Student: An arginine stands out in this site, on a loop just after a leucine and a proline. It belongs to the DRBM domain of ribonuclease 3 from Acinetobacter baylyi, and the binder is an antibody Fv.

The target reads: DPKSRLQEYLQARKKPLPVYEVVDIQGDAPNQHFKVVCLVEGLPRVMGEGSSRRFAEQTAAAEILKLLEQ

The starting binder reads: VH: QVQLVQSGAEVKKPGSSVKVSCKASGGSISNLIVSWVRQAPGQGLEWMGRIIPSWGIINYAQKFQGRVTITADESTSTAYMELSSLRSEDTAVYYCASDVGSKSYSVYGLDIWGQGTMVTVSS VL: DIQMTQSPSSLSASVGDRVTITCRASQGISSFLAWYQQKPGKAPKLLIYDASSLETGVPSRFSGSGSGTDFTFTISSLQPEDIATYYCQQYYSNRYTFGGGTKVEIK

Co-folded model of the target and the binder:
């Protein structure tokens, strides 16, 4: 999964692990929408969205991986 | 405090290339994300691309893809922007600009700007 | 690329007036939006980042709001030194874009 792949990518390069922060939650449970940023040292913040915090984090990690693996 | 100092004004003929430098002083370019932004006389700001030297990542605006080359030399703490196949509409002030990335983070807009380099393309 | 539509392109107001500038993104950009002030012959100056956060040293009469696609920049009480062109800029994507700018004048 993207979060695990990003962690492995950073660890292989001896970089700090990513930090995820929730920046917006819309709606009430069980119909919530989360927006999360993924923070990696020296890279721009990347946004992910999803119906749960975990899904939003996975989306953000996937976007960072696209930037790194180009 | 990091400062961005750019190379001097240039006059170029159509069809040629220009390479503008942007030196980071008071800090290392490796800690920055460096963008290039141009502004034609009386016109708005136009983002051309950026480089993230610590990761070796470069992104170009779609309009400039294929004509612009952005590089960095970490040993001299200098970024470069080269624009090829110059036309008269490329006459503009070219800025380098950077965000202040924290050691753990993250773009917060372009808060450090070079002084600008006027490039004039005329026959 | 994400298109940023800024309006109005110019405005004229009196000292003390409330000034409002809008910026609309062609797709959602969350709060990844900055506002810049540019005076003639000078490089732009960052005023607001993350849509609403004031950069250090920027007077409190400047403010920003919005999220998603619709953003607003406000000068609560226009001062003579605020004559400038103002730009929005998104940094949501890997390819930044600026709005077209708003020239602000004192009448």
């Amino acid at each position: 999964d993207p979060k695990s792949r990003l962690q492995e990518y950073l660890q292989a390069r001896k970089k700090p692990l990513p930090v995820y922060e929730v920046v917006d939650i819309q709606g009430d449970a069980p119909n919530q929408h989360f927006k999360v940023v993924c923070l990696v040292e020296g890279l721009p913040r990347v946004m992910g969205e999803g119906s749960s915090r975990r899904f939003a984090e996975q989306t953000a990690a996937a976007e960072i991986l696209k930037l790194l693996e180009q | 405090q990091v400062q961005l100092v750019q190379s001097g004004a240039e006059v170029k003929k159509p069809g040629s290339s220009v390479k503008v430098s942007c030196k980071a002083s008071g800090g290392s370019i490796s800690n920055l994300i460096v963008s290039w932004v141009r502004q034609a006389p009386g016109q708005g700001l136009e983002w051309m691309g950026r480089i993230i030297p610590s990761w070796g990542i470069i992104n170009y605006a779609q309009k400039f893809q294929g004509r612009v080359t952005i590089t960095a030399d970490e040993s001299t703490s200098t970024a470069y922007m080269e624009l090829s196949s110059l036309r008269s509409e490329d006459t503009a002030v070219y800025y380098c600009a950077s965000d202040v990335g924290s050691k753990s983070y993250s773009v917060y807009g372009l808060d450090i700007w070079g002084q600008g380099t006027m490039v004039t393309v005329s026959s | 690329d994400i298109q940023m539509t800024q309006s109005p392109s110019s405005l004229s107001a009196s000292v003390g007036d409330r000034v409002t500038i809008t910026c609309r993104a062609s797709q959602g950009i969350s709060s990844f939006l900055a506002w810049y002030q540019q005076k003639p012959g000078k490089a732009p100056k960052l005023l607001i980042y993350d849509a609403s956060s004031l950069e250090t040293g920027v007077p409190s009469r400047f403010s920003g709001s919005g999220s998603g696609t619709d953003f607003t920049f406000t000068i609560s009480s226009l001062q003579p030194e605020d004559i400038a062109t103002y730009y929005c800029q998104q940094y949501y994507s890997n390819r930044y874009t600026f709005g077209g700018g708003t020239k602000v004048e004192i009448k």

How do the two meet?

Tutor: Computation supplies every structure here, and every verdict on whether binding rises, falls or holds; nothing is measured. Numbering runs sequentially along each chain. Binder residues carry VH or VL, and the rest are the target's.

That arginine, Arg45, forms a salt bridge with VL Asp50, while VL Phe32 lies against it, Val37 and Met47. CDR-H2 covers a largely hydrophobic patch that includes Leu10, Leu43, Leu67 and Leu68. This design is our first baseline.

Student: Would VL F32I tighten or loosen the grip on the target?

Tutor: Loosen it, by prediction. In CDR-L1, the phenylalanine ring spans Val37, Arg45 and Met47, whereas isoleucine keeps no steady contact, probably for lack of reach. VL Tyr92 also leaves Met47, and VH Val107 loses its backbone hydrogen bond to Arg45. The baseline stays.

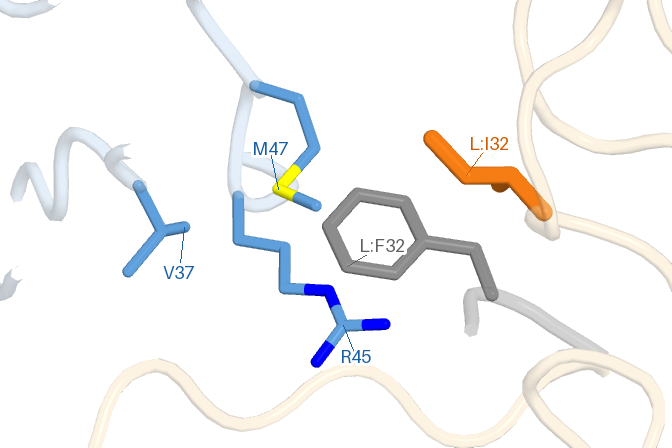
VL F32I is shown beside Val37, Arg45 and Met47, with the old side chain gray, the new one orange and target residues blue. These views use one predicted model apiece and draw its polar contacts as dashes; the text goes by what most predictions agree on, which may be fewer bonds.

Student: Explain what VL Y91F does to binding.

Tutor: It leaves predicted binding about unchanged. Either ring at this CDR-L3 position only grazes Arg45, so the hydroxyl seems to contribute little. VL Phe32 slips off Val37 at no evident cost. We keep the tyrosine.

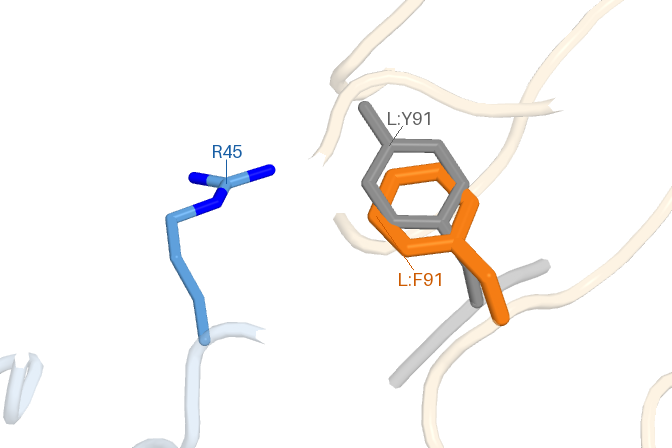
VL Y91F is shown with the target's Arg45.

Student: Is binding lost with VH V107I?

Tutor: Yes, modelled binding declines. This CDR-H3 valine rests on Pro44 and hydrogen-bonds to Arg45 through its backbone. With isoleucine, the binder cannot be placed reliably. The extra carbon may crowd a snug spot, but there are no trustworthy new contacts to confirm that. Valine stays.

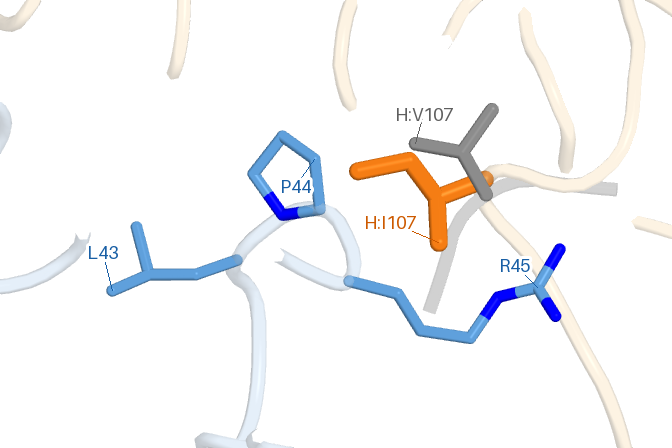
VH V107I, laid onto the earlier pose, is shown with Leu43, Pro44 and Arg45.

Student: If VH Y108E were the only difference from the baseline, would binding remain the same?

Tutor: Yes, it is expected to stay about the same. The tyrosine brushes Arg45, and glutamate, despite its complementary charge, finds no lasting partner. Nearby, VH Ser106 and VH Val107 lose their contacts with Arg45 and Pro44, so the contacts don't explain the even result. The mutation is dropped.

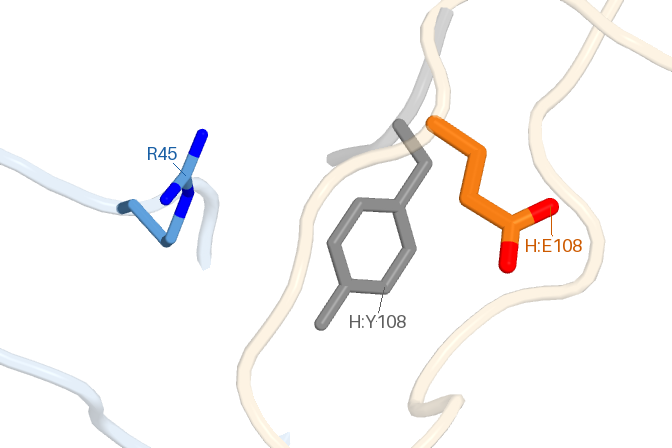
VH Y108E is shown with the target's Arg45.

Student: Would VL S30G/N94Q strengthen or weaken the hold?

Tutor: Neither, the prediction suggests. Glycine gives up most of the serine's contact with Met47. In CDR-L3, asparagine only skims Leu67, while the longer glutamine settles against it and hydrogen-bonds to Gln70. A loss and a gain may cancel, or both may be minor. Neither mutation is kept.

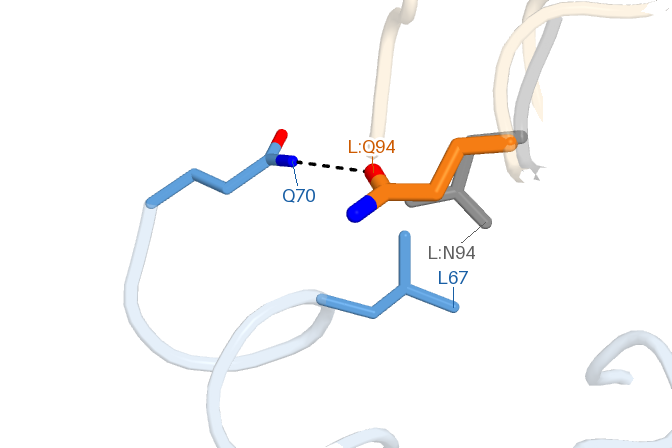
VL N94Q is shown with Leu67 and Gln70.

Student: What does VL F32R do to binding?

Tutor: It enhances predicted binding, and the pose shifts. The ring's contacts with Val37, Arg45 and Met47 give way to a salt bridge with Glu63 on a target helix, although Lys66 puts a like charge nearby. VH Ile33 gains Leu67, and VH Ser54 and VH Trp55 gain Gly42. Meanwhile VH Ile52 leaves Pro44, VH Ile57 leaves Leu67 and VH Ser106 leaves Arg45.

Arginine offers reach and charge that isoleucine lacks, which plausibly explains the difference, though the whole rearrangement may contribute. This becomes the baseline.

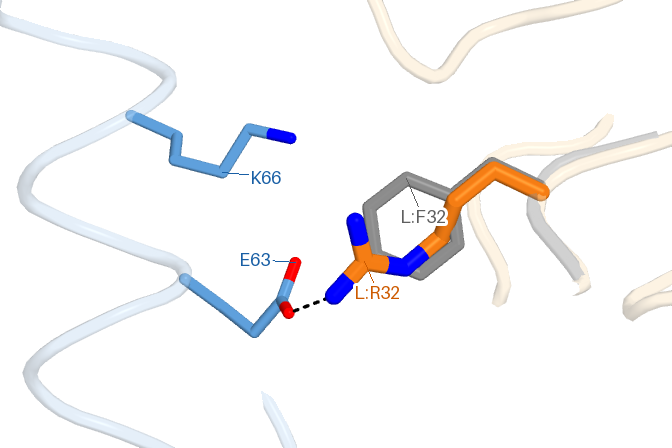
VL F32R is shown with Glu63 and Lys66, the old binder laid onto the new pose.

Student: Does VH W55Q cost any binding?

Tutor: Yes, computed binding falls steeply. This CDR-H2 tryptophan nestles among Tyr9, Leu10, Lys15, Gly42, Leu43 and Leu68, and hydrogen-bonds to the backbone of Glu41. The glutamine variant has no dependable pose. An amide can donate a hydrogen bond, but it probably cannot replace a broad ring among those leucines. The baseline holds.

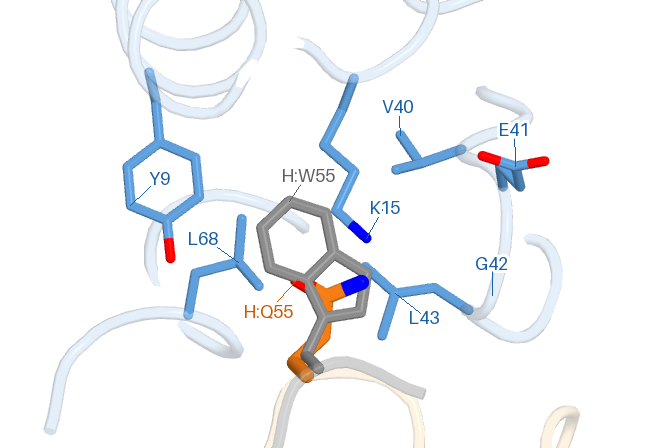
VH W55Q is shown with Tyr9, Lys15, Glu41, Gly42, Leu43 and Leu68.

Student: If VH I57V/D99N were the only change, would binding stay level?

Tutor: No, it is predicted to increase. The smaller valine keeps isoleucine's contact with Leu68. In CDR-H3, aspartate has no steady target contact, and neutral asparagine just reaches Pro44. Elsewhere, VH Trp55 gains Arg13, VH Val107 gains Pro44, and VH Asn59 hydrogen-bonds to the backbone of Glu69. VH Tyr105, VH Ser106 and VH Tyr108 lose Arg45, Pro44 and Leu67, respectively.

Trimming bulk or removing a charge may let the loops settle better, but this round cannot separate the two. Both mutations join the baseline.

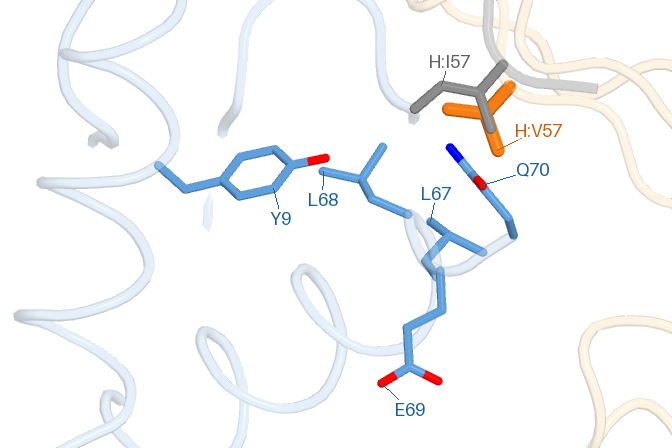
VH I57V is shown with Tyr9, Leu67, Leu68, Glu69 and Gln70.

Student: Would VH R50T/N59G tighten or loosen the grip?

Tutor: Loosen it greatly, in the model. VH Arg50 and VH Asn59 hydrogen-bond to the backbone of Leu67 and Glu69, where the target's last helix ends. Threonine makes no steady contact, and glycine merely grazes Gln70. VH Asn31 also loses its bond to Gly42, and VH Val107 leaves Pro44. Helix ends expose backbone carbonyls, so removing donors there is a likely cause, though neither mutation can be blamed alone. Both are discarded.

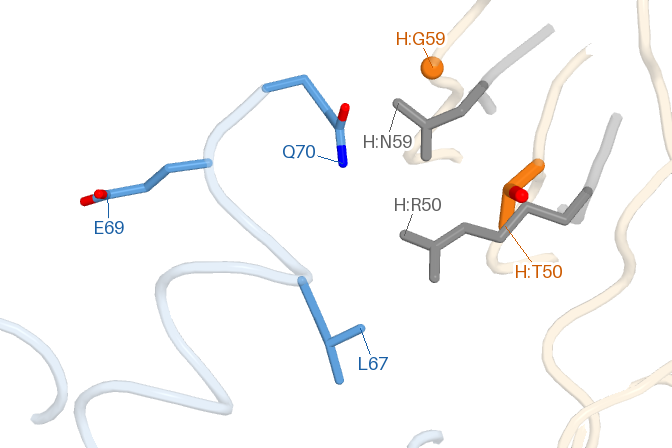
VH R50T/N59G is shown with Leu67, Glu69 and Gln70.

Student: Explain how VH I33W/VL N94W affects binding.

Tutor: It severely impairs predicted binding. In CDR-H1, VH Ile33 sits against Pro44 and Leu67. VL Asn94 by now touches Leu67 and hydrogen-bonds to the backbone of Lys66, Leu67 and Glu69. With both tryptophans, no convincing pose emerges. Their bulk may not fit, and tryptophan is unlikely to reproduce the amide's bonds, but either mutation could be responsible. The baseline stands.

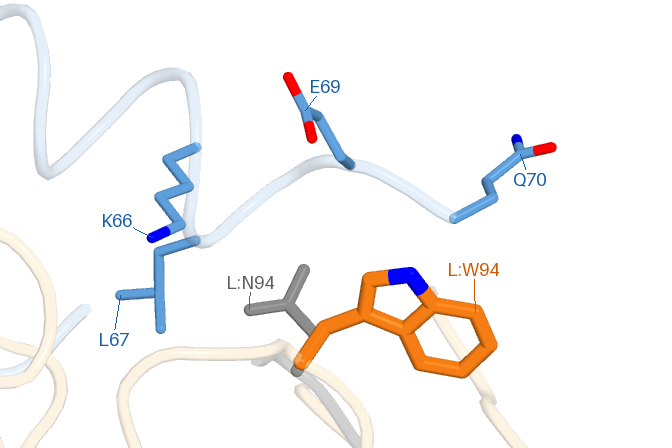
VL N94W, laid onto the earlier pose, is shown with Lys66, Leu67, Glu69 and Gln70.

Student: Is binding lost with VH N31K/S104A?

Tutor: No, it is preserved in the prediction. Lysine trades the asparagine's hydrogen bond to the Gly42 backbone for light contact with Gly42, Leu43 and Pro44. At VH position 104, serine and alanine both just skim Arg45. The bond to Gly42 looks dispensable, at least in this pairing. Neither is carried forward.

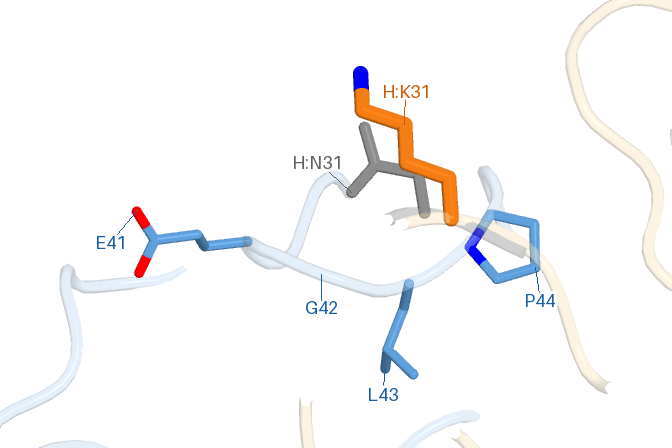
VH N31K is shown with Glu41, Gly42, Leu43 and Pro44.

Student: With VH S104P as the only difference, would binding remain the same?

Tutor: Yes, roughly the same, as computed. Proline brushes Arg45 just as serine does. It restricts the backbone and lacks the hydroxyl, so this spot in CDR-H3 seems tolerant of both changes. Serine remains.

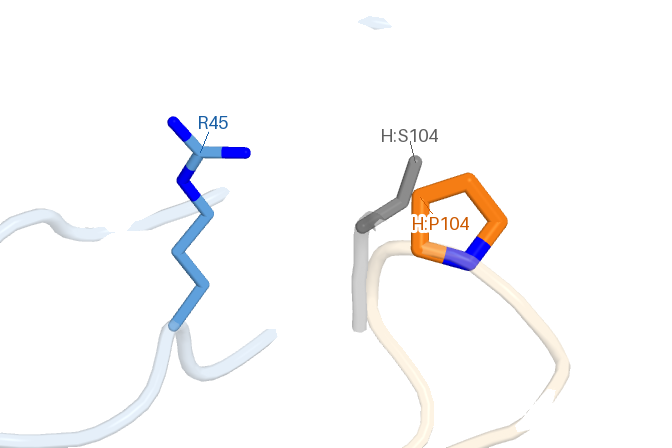
VH S104P is shown with the target's Arg45.

Student: Would VH W55N make the hold firmer or weaker?

Tutor: Much weaker, by prediction. Tryptophan lies against Tyr9, Leu10, Arg13, Lys15, Gly42, Leu43 and Leu68, and still bonds to Glu41. With asparagine, the binder's placement becomes uncertain. As with glutamine, a small polar group presumably leaves the hydrophobic patch uncovered. The mutation is set aside.

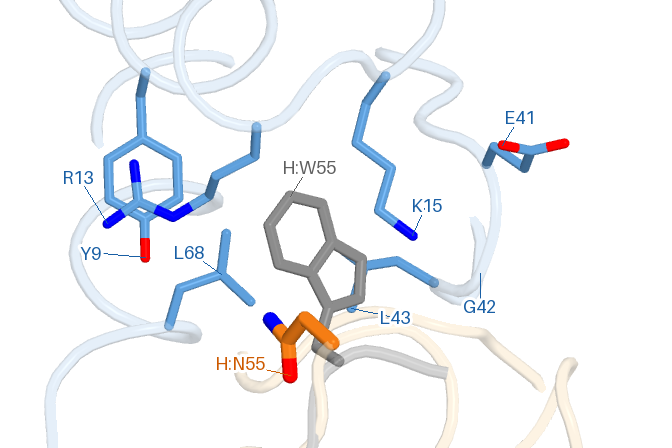
VH W55N, laid onto the earlier pose, is shown with Tyr9, Arg13, Lys15, Glu41, Leu43 and Leu68.

Student: Explain what VH I52M does to binding.

Tutor: It impairs modelled binding. This CDR-H2 isoleucine touches Leu43. Methionine keeps that contact and adds Leu67 and Leu68, while VH Tyr108 regains Leu67. The added contacts don't explain the decline; perhaps a flexible chain costs more to hold still than a branched one. Isoleucine stays.

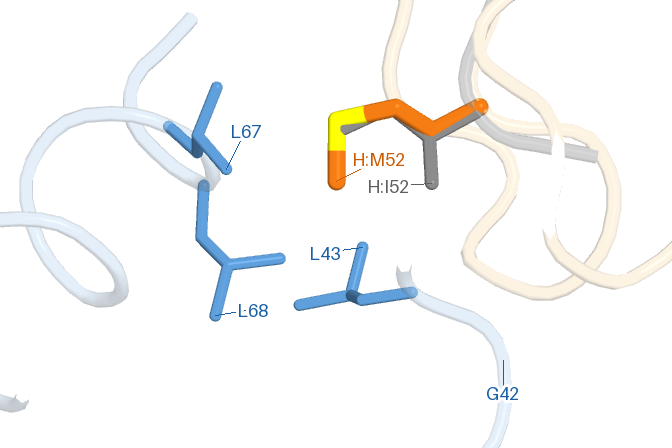
VH I52M is shown with Gly42, Leu43, Leu67 and Leu68.

Student: Is binding lost with VH W55F?

Tutor: No, a gain is predicted. Phenylalanine gives up Arg13 and the hydrogen bond to Glu41, but keeps Tyr9, Leu10, Lys15, Gly42, Leu43 and Leu68. VH Tyr105 returns to Arg45, and VH Val107 gains Val46. Taken with the two amides, this suggests the patch needs a hydrophobic ring more than a hydrogen bond, and the smaller ring may seat more easily. It enters the baseline.

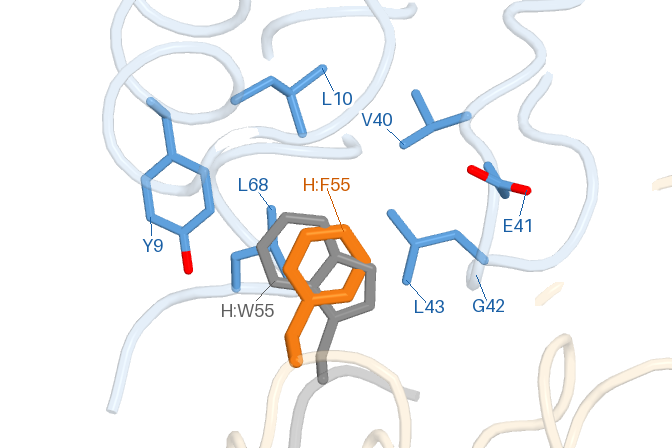
VH W55F is shown with Tyr9, Leu10, Glu41, Gly42, Leu43 and Leu68.

Student: If VH I58T/VL Y92D were the only change, would binding stay put?

Tutor: Yes, it is expected to hold about level. At VH position 58, either residue only grazes Gln70. In CDR-L3, aspartate keeps the tyrosine's backbone hydrogen bond to Lys66 and adds a salt bridge with it. VH Ile52 gains Leu68, but VL Arg32 again sits near the like charge of Lys66, which may offset the new attraction. The pair is not adopted.

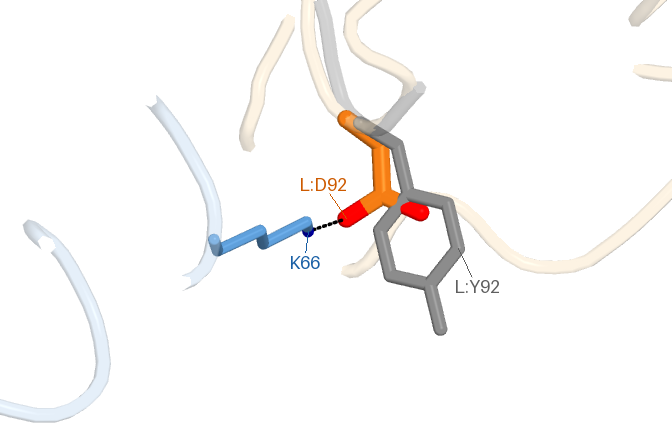
VL Y92D is shown with the target's Lys66.

Student: Would VH I58T alone tighten or loosen the grip?

Tutor: Neither, on the computed evidence. Threonine skims Gln70 as isoleucine does, and VH Ile52 again gains Leu68. This CDR-H2 position appears peripheral, which implies that VL Y92D also adds little overall. The baseline is unchanged.

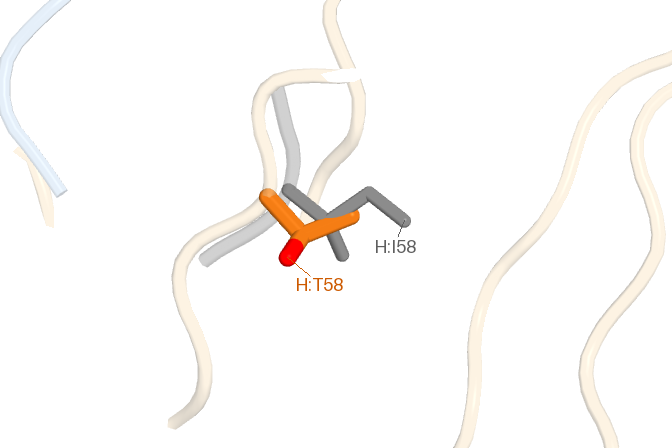
VH I58T is shown with no target residue close enough to be drawn.

Student: Which design comes out best?

Tutor: The one with VL F32R and VH W55F/I57V/D99N. It is predicted to bind far better than the start, with a confidently modelled interface.

Its sequence is: VH: QVQLVQSGAEVKKPGSSVKVSCKASGGSISNLIVSWVRQAPGQGLEWMGRIIPSFGVINYAQKFQGRVTITADESTSTAYMELSSLRSEDTAVYYCASNVGSKSYSVYGLDIWGQGTMVTVSS VL: DIQMTQSPSSLSASVGDRVTITCRASQGISSRLAWYQQKPGKAPKLLIYDASSLETGVPSRFSGSGSGTDFTFTISSLQPEDIATYYCQQYYSNRYTFGGGTKVEIK

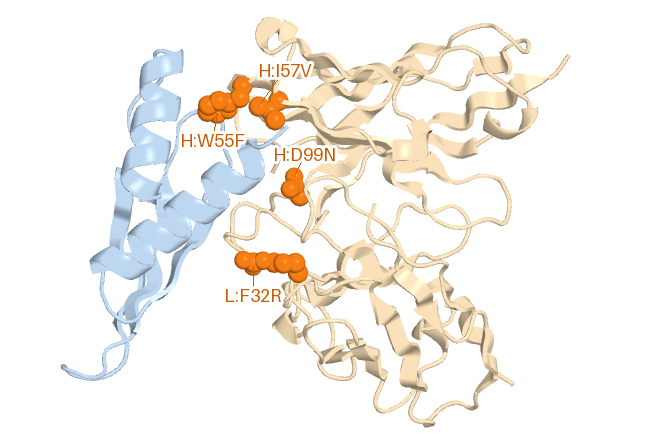
The whole final complex shows the target in pale blue, the binder in pale orange and the side chains that differ from the start as orange spheres.

Student: So what does this target want from a binder?

Tutor: The predictions favor a hydrophobic ring at VH position 55, phenylalanine over tryptophan, against Tyr9, Leu10, Leu43 and Leu68. Around it they favor compact, branched side chains: VH Ile33 on Pro44 and Leu67, VH Ile52 on Leu43, and VH Val107 on Pro44 and Val46. VH Val57, on Leu68, is favored together with neutral VH Asn99.

They also favor a long positive side chain at VL position 32 to reach Glu63. Hydrogen-bond donors at VH Arg50, VH Asn59 and VL Asn94 suit the backbone from Lys66 to Glu69, though those positions are only ever changed in pairs.

They argue against amides at VH position 55, longer side chains at VH 52 or 107, isoleucine at VL 32, tryptophans at both VH 33 and VL 94, and shortening VH 50 and 59 together. Changes at positions that only brush Arg45 or Gln70 generally offer little, and an extra contact or salt bridge is no guarantee of tighter predicted binding.